# Substitutions in a minibinder against a CopC family protein

Target, a copper resistance CopC family protein from Alphaproteobacteria: MKTLRILIAGAVSSLLFVSTAWPHAHLDRASPAERAEETTSPAAVTLTFTQEIELTLSSIKVTNGKGEPIPTGAPENVGGNRKSLRVGLPRLAPGVYKVDWAVTSVDTHRVDGSYTFAIKP

Starting binder, 63 residues: QLSPAELAERRQRYLEQMSDADFERAIRYLKAHREERRQAGEDGGEFDREALDRYLERFFASQ

This is the structural model for those sequences.
């Protein structure tokens, strides 16, 4: 009588991709950077996000230290990069500036945020 | 008349005041409008800014 049992442990690991959260657009990079101290007037505010954004439903607002709005150029993608948002700036005086941004990702979620940068004398 | 910068600021204020449900309805309108333009032979990349501005004006005029 032969009692040999061969147990073949075929470990087919099913890779379960459990997506427990819907991704939202997050700010990835900023130029000027958050809390940057610039030595010259930046030509633009450029933001890059973790997802593609709807340009028409997205905005950047810049205010000076007195809370006065800075006129900007129209929002645009940078070089066709649909994860990017840029507005042109006029020449800025030394001081602290606040950037308020609001974007709609292509999955239609709205996300906003703010940060500051400074221009040194 | 409003400058381009003033129009953009007003657009943003309108969008900020919309509930999520009203915003989703606006998105559905913009998607349908973009599809109609695509079927008429226009490039259908970005949402139509002028259509959005007209939609927002009508929506907030009715509040």
């Amino acid at each position: 009588m032969k009692t040999l049992r061969i147990l073949i442990a075929g470990a087919v690991s099913s890779l379960l991709f459990v997506s427990t959260a819907w991704p939202h657009a997050h700010l990835d990079r900023a130029s000027p950077a958050e809390r940057a101290e610039e030595t010259t007037s930046p030509a633009a505010v450029t933001l890059t996000f973790t997802q593609e954004i709807e340009l028409t439903l997205s905005s950047i607002k810049v205010t000076n230290g007195k809370g006065e709005p800075i006129p900007t150029g129209a929002p645009e993608n940078v070089g066709g990069n649909r994860k990017s948002l840029r507005v042109g700036l006029p020449r800025l005086a030394p001081g602290v500036y606040k950037v308020d941004w609001a974007v709609t990702s292509v999955d239609t979620h709205r996300v906003d945020g703010s940060y500051t940068f400074a221009i040194k004398p | 008349q409003l400058s381009p910068a003033e129009l953009a600021e007003r657009r943003q204020r309108y969008l900020e005041q919309m509930s999520d449900a009203d915003f989703e309805r606006a998105i559905r309108y913009l998607k349908a409008h973009r599809e109609e333009r695509r079927q008429a032979g226009e490039d259908g990349g970005e949402f139509d800014r002028e259509a959005l501005d007209r939609y927002l004006e009508r929506f907030f005029a009715s509040q």

The site comprises the target's E54–L57 loop and the strand residues S59, T104 and R110. Binder residues L15, F23 and F47 pack against target L57, while binder D20 forms a salt bridge with target R110. All structures and binding effects described here are computed, not measured. Each trial modifies the template, meaning the best design so far, which is initially the starting binder.

## Trial 1: F23Y+F47L

Carrying F23Y+F47L, the design is probably a much weaker binder than the template. F23, in binder helix 2, packs against target L57, T104 and R110, and F47, in a binder loop, lies against target E54, T56 and L57. One ring acquires a polar hydroxyl and the other gives way to a smaller side chain. Either could disturb the packing, but the variant has no reliable pose to examine.

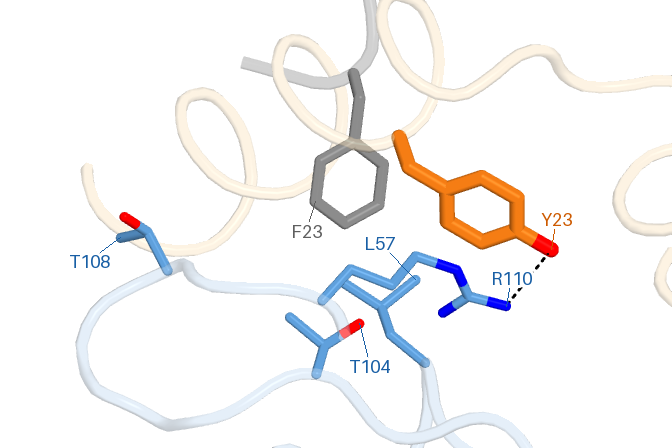
F23Y near target L57, T104, T108 and R110, with the old side chain gray, the new one orange and target residues blue. Dashes in these pictures mark polar contacts in a single prediction; the text follows the consensus of the predictions, so the two can differ.

## Trial 2: E9W+D20W+F23T

For the E9W+D20W+F23T variant, predicted binding deteriorates sharply. Binder E9, in helix 1, has no stable target contact. In helix 2, tryptophan removes the charge that pairs D20 with target R110, and threonine is too small to cover the same surface as F23. Both are plausible costs, although the binder cannot be placed with confidence.

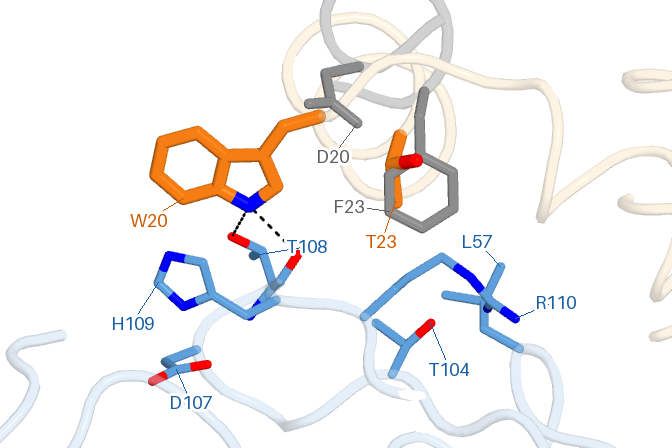
F23T and D20W near target L57, T104 and R110.

## Trial 3: R11F+D20E+L52E

R11F+D20E+L52E is predicted to be strongly unfavorable for binding. Binder position 11 loses its slight contact with target T56, and E20 does not keep the salt bridge to target R110. L52, in helix 3, grazes target T56 and L57, whereas E52 sits near target E54 and may repel it.

The binder shifts, gaining contacts that include a salt bridge from its R34 to target E54. However, its Q12 leaves target S59, and its L15 and M18 lose their backbone hydrogen bonds to target R110.

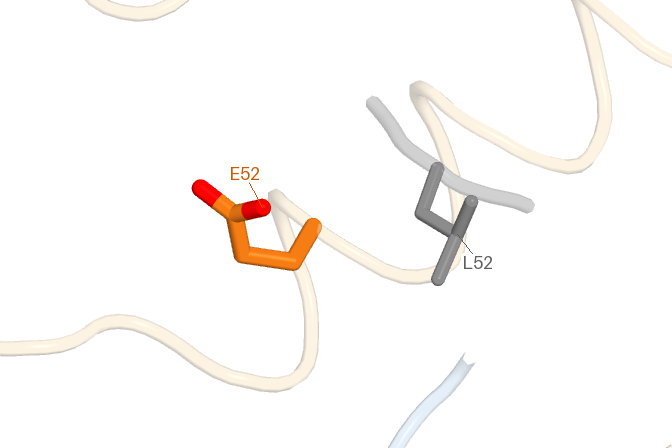
L52E, with the old binder overlaid on the new pose and no target residue close enough to be drawn.

## Trial 4: F23R+E46A

With F23R+E46A, modelled binding weakens greatly. Arginine replaces the binder's hydrophobic ring with a positive charge beside target R110. Alanine removes most of the loop side chain that rests on target L55. Repulsion and lost packing are reasonable explanations, but no dependable pose confirms them.

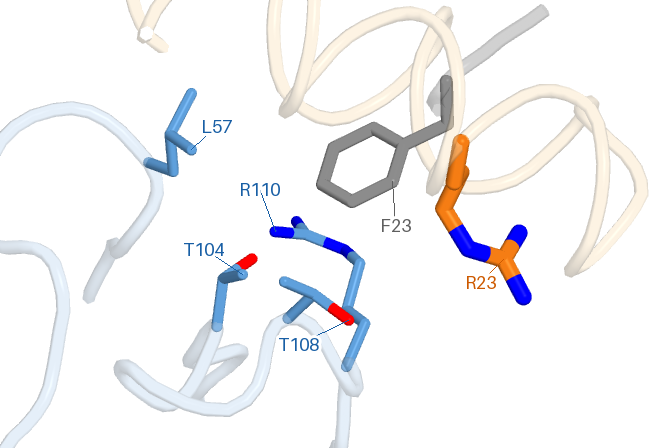
F23R near target L57, T104, T108 and R110.

## Trial 5: Q12L+L30E+F47M

Introduced into the template, Q12L+L30E+F47M produces a large loss in predicted binding. Binder Q12, in helix 1, packs on target S59, and L30, in helix 2, lightly touches target L57. Glutamate is a poor partner for that leucine, and methionine lacks the flat face of binder F47. The binding mode becomes uncertain, and the separate effects are unknown.

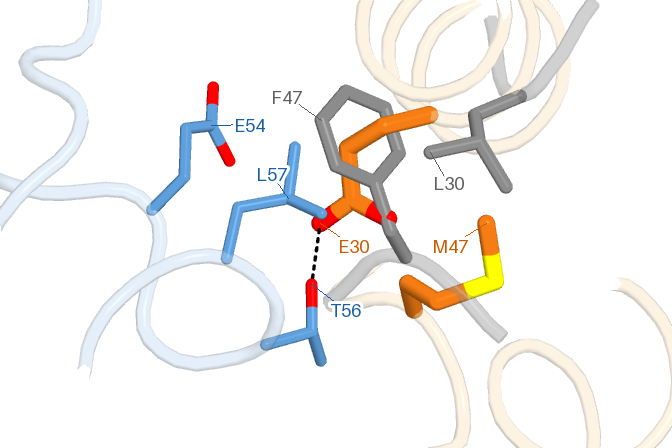
F47M and L30E near target E54, T56 and L57.

## Trial 6: E9H+E46Y+L52M

After E9H+E46Y+L52M, the binder is expected to hold the target far more loosely than the template does. Binder H9 brushes target T72, Y46 packs on target R82 instead of L55, and M52 packs on target T56 and L57.

In the shifted pose, binder A8 meets target A74 and binder R34 pairs with target E54. Target R110, however, loses its bonds to binder L15, M18 and D20, which the new contacts apparently cannot offset.

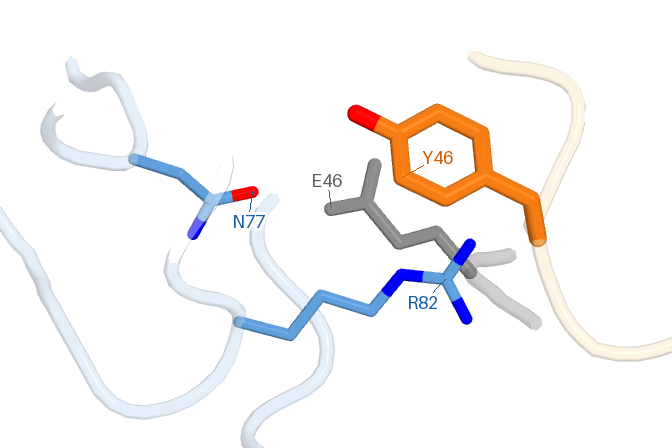
E46Y near target N77 and R82, with the old binder overlaid on the new pose.

## Trial 7: I27Q+E46V+L52I

Carrying I27Q+E46V+L52I, the design probably binds much more weakly than the template. Binder I27, in helix 2, lies at the edge of target L57 and T108, and glutamine makes this position polar. Valine shortens the side chain facing target L55, while isoleucine keeps position 52 hydrophobic. No convincing pose emerges, so the cause is unresolved.

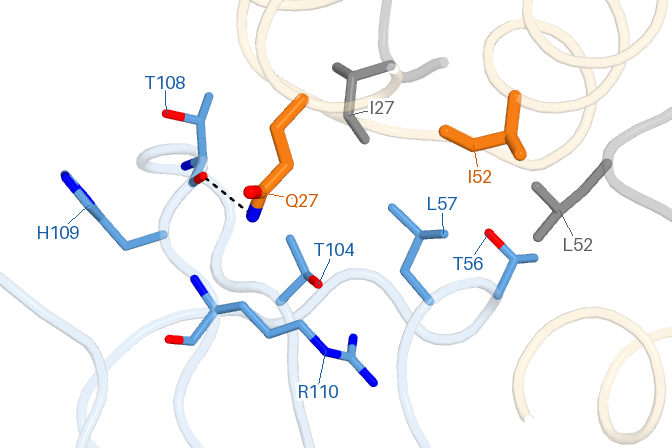
I27Q and L52I near target T56, L57, T104 and T108.

## Trial 8: D20S+K31Y+E46Q

For the D20S+K31Y+E46Q variant, computed binding deteriorates severely. Serine cannot form the salt bridge that binder D20 makes with target R110. Tyrosine adds bulk in helix 2, where K31 only grazes target T108, and glutamine neutralizes position 46 with little change in shape. The complex is too uncertain to show which change matters.

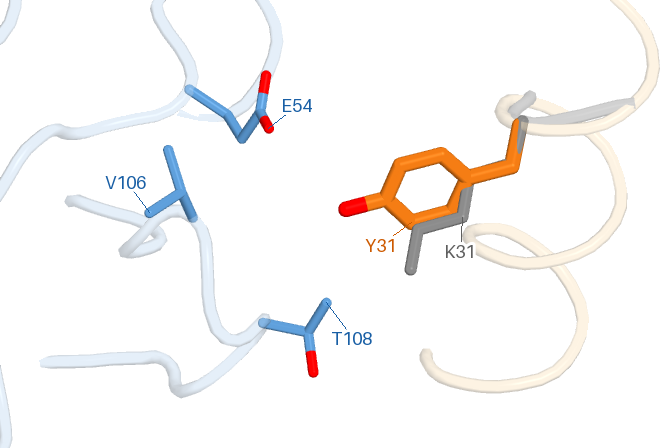
K31Y near target E54, V106 and T108, with the variant overlaid on the template's pose.

## Trial 9: F23M+K31Q

F23M+K31Q is expected to be highly unfavorable for binding. Binder K31 makes only marginal contact, whereas F23 spans target L57, T104 and R110. Methionine is hydrophobic but flexible, so the shape of the phenyl ring may matter. That inference fits the tyrosine, threonine and arginine variants too, though none isolates position 23 and all, like this one, lack a reliable pose.

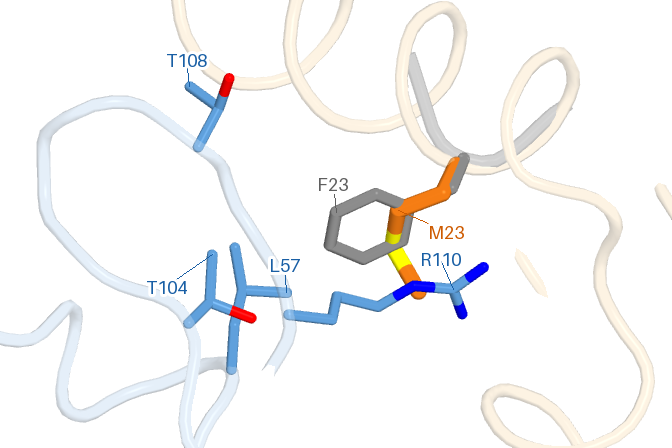
F23M near target L57, T104, T108 and R110, with the variant overlaid on the template's pose.

## Trial 10: R34K+E46L

With R34K+E46L, predicted binding weakens markedly. Binder R34, in helix 2, just reaches target E54, and lysine keeps its charge with less reach and fewer hydrogen bond donors. Leucine at binder position 46 would seem compatible with target L55. The template's contacts do not explain so large a loss, and the variant cannot be positioned reliably.

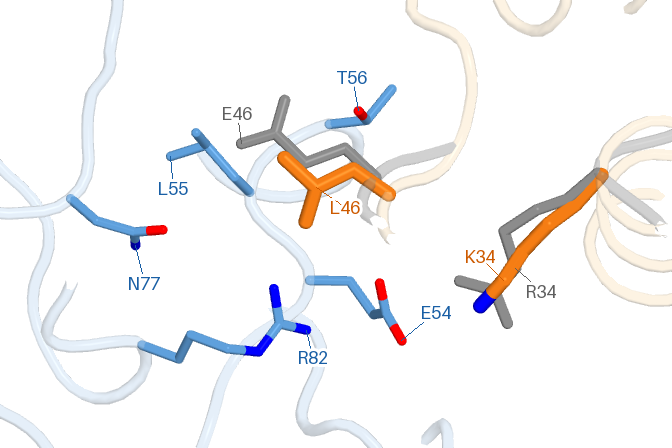
E46L and R34K near target E54, L55 and R82, with the variant overlaid on the template's pose.

## Trial 11: E46Q+R49A+L52I

Introduced into the template, E46Q+R49A+L52I produces a gain in predicted binding. Binder Q46 still packs on target L55, and A49, in helix 3, touches target T56 as lightly as arginine did. I52 packs against target T56 and L57, which leucine only grazed, and binder R34 forms a salt bridge with target E54.

A closer fit to this target loop may explain the gain. E46Q and L52I each appeared earlier in a much weaker variant, so their partners evidently matter. This design becomes the template.

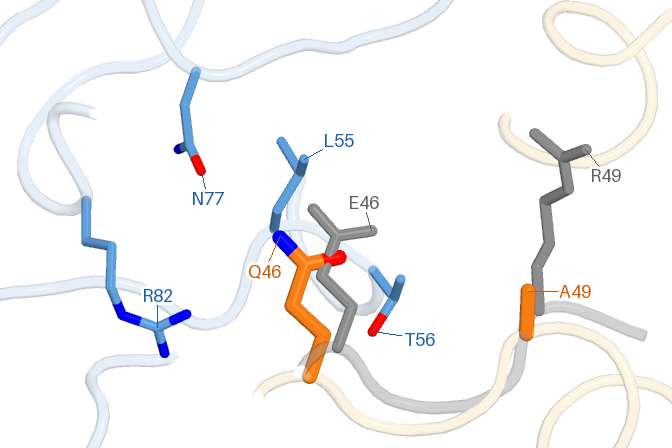
E46Q and R49A near target L55, T56, N77 and R82.

## Trial 12: M18L+A26L

After M18L+A26L, the binder is predicted to hold the target more tightly than the template does. L18, in a binder loop, keeps the backbone hydrogen bond to target R110. Position 26, in helix 2, has no stable target contact before or after.

Elsewhere, binder E16 gains a salt bridge with target K61, while binder L30 stops packing on target L57. The leucines may act indirectly, through the binder's own packing. Both are carried forward.

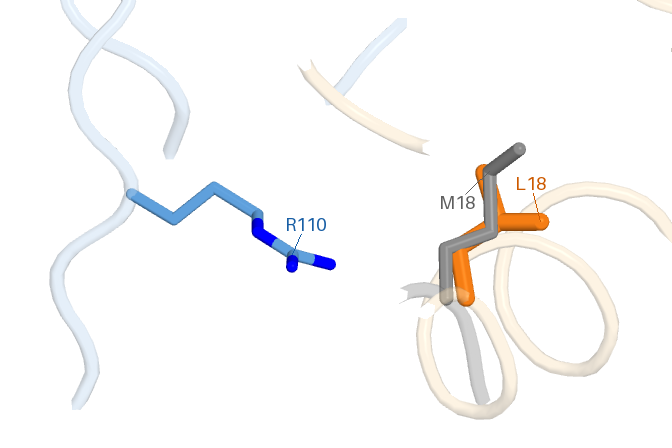
M18L near target R110.

## Trial 13: R25G+D48S+I52A

Carrying R25G+D48S+I52A, the design is probably a stronger binder than the template. Binder position 25, in helix 2, remains out of contact. Loop residue S48 now brushes target T56, and A52 gives up the isoleucine's packing for a light touch on T56.

Meanwhile, binder R11 packs on target T56 and hydrogen bonds to its backbone, and binder L30 returns to target L57. Smaller side chains may let the target loop settle against these residues, though no substitution can be credited alone. This variant is the new template.

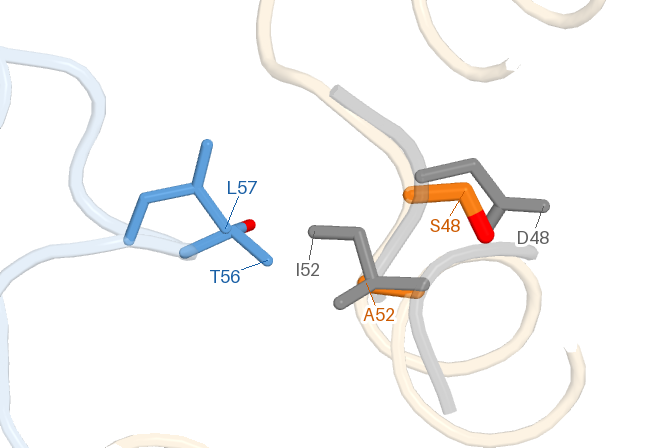
I52A and D48S near target T56 and L57.

## Trial 14: R11L+Q12T+F47Y

For the R11L+Q12T+F47Y variant, predicted binding deteriorates steeply. Leucine cannot make the hydrogen bond from the binder's R11 side chain to the backbone of target T56. Threonine has less reach than Q12 toward target S59, and tyrosine adds a hydroxyl where F47 meets the target loop. Any of these could contribute, but no trustworthy pose is available.

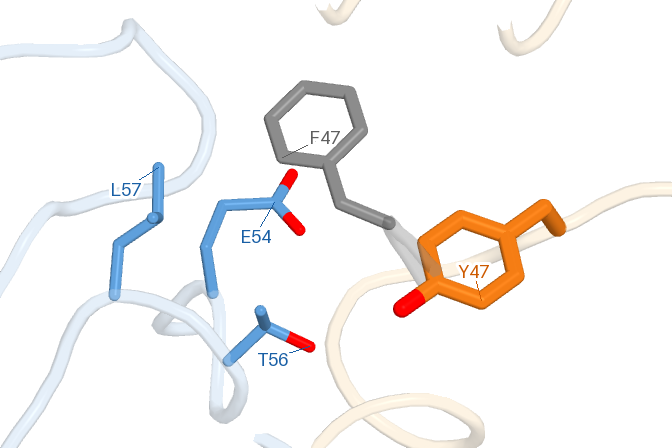
F47Y near target E54, T56 and L57, with the variant overlaid on the template's pose.

## Trial 15: A5D+Q12E+F47M

A5D+Q12E+F47M is predicted to be very unfavorable for binding. Binder E12 keeps its packing on target S59, hydrogen bonds to it and forms a salt bridge with target R110. However, D5, in helix 1, loses the alanine's packing on target G73 and A74. M47 retains target E54 and the backbone hydrogen bond to T56, but no longer packs on T56 or L57.

Binder A8 also leaves target P75, R11 loses its hydrogen bond, and L15 exchanges its backbone bond to target R110 for packing. These losses appear to outweigh the new polar contacts.

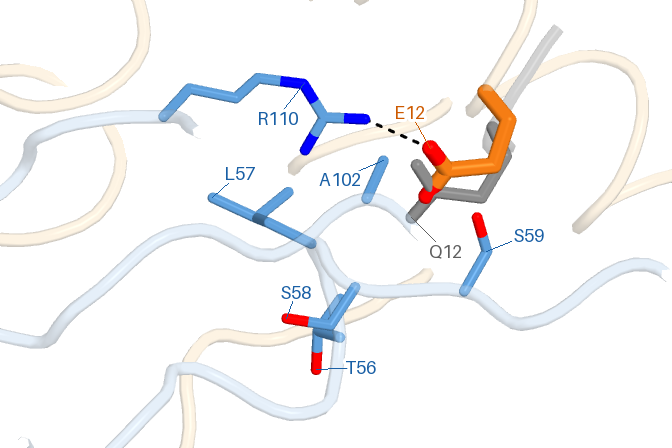
Q12E near target L57, S58, S59 and R110.

## Trial 16: L15I+D20E+A49D

With L15I+D20E+A49D, predicted binding holds roughly steady. Binder I15, in helix 1, still packs on target L57 and now packs on R110 instead of bonding to it through the backbone. E20 again loses the salt bridge to R110. Binder D49 gains a hydrogen bond to target T56, and F23 resumes packing on target L57. Gains and losses seem to cancel, and the template is retained.

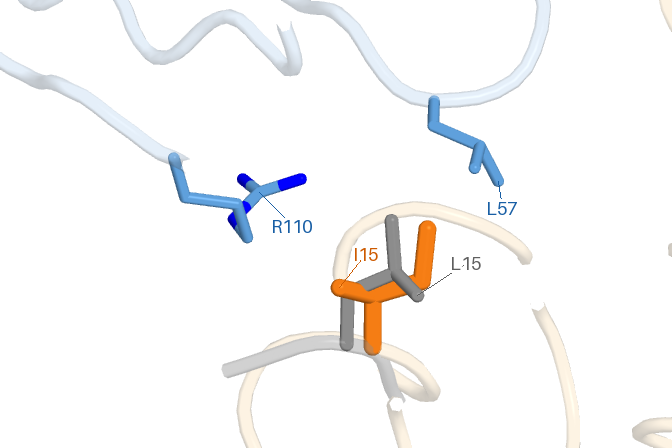
L15I near target L57 and R110.

## The final design and what the target favors

The best design comes from trial 13. It carries M18L+R25G+A26L+E46Q+D48S+R49A+L52A, has a confidently modelled interface and is predicted to bind far better than the starting binder.

Final binder: QLSPAELAERRQRYLEQLSDADFEGLIRYLKAHREERRQAGEDGGQFSAEAADRYLERFFASQ

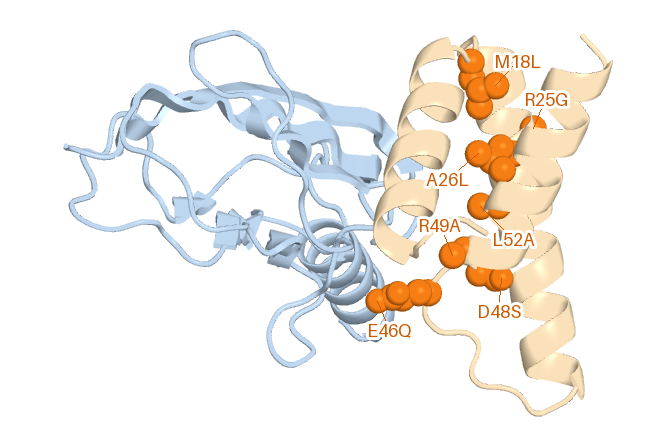
The whole final complex, with the target pale blue, the binder pale orange and side chains that differ from the start as orange spheres.

The predictions favor a close fit around the target's E54–L57 loop. Binder F47 packs along it and makes a backbone hydrogen bond to T56. Hydrophobic L15 and L30 cover target L57, while Q46 rests on target L55. Arginine suits binder positions 11 and 34, reaching the target's T56 backbone and E54, respectively. Small side chains are accommodated at binder positions 48, 49 and 52.

Target R110 is met by binder F23, the backbone of L15 and the carboxylate of D20, although losing that salt bridge can apparently be offset. Binder I27 packs on target T108, Q12 on S59, and the small A5 and A8 on the G73–P75 loop.

The predictions disfavor replacing binder F23 or F47, placing a negative charge near target E54 or at binder position 5, and shifting the binder away from its bonds to target R110. Because every trial combines substitutions, these preferences remain inferences about individual positions.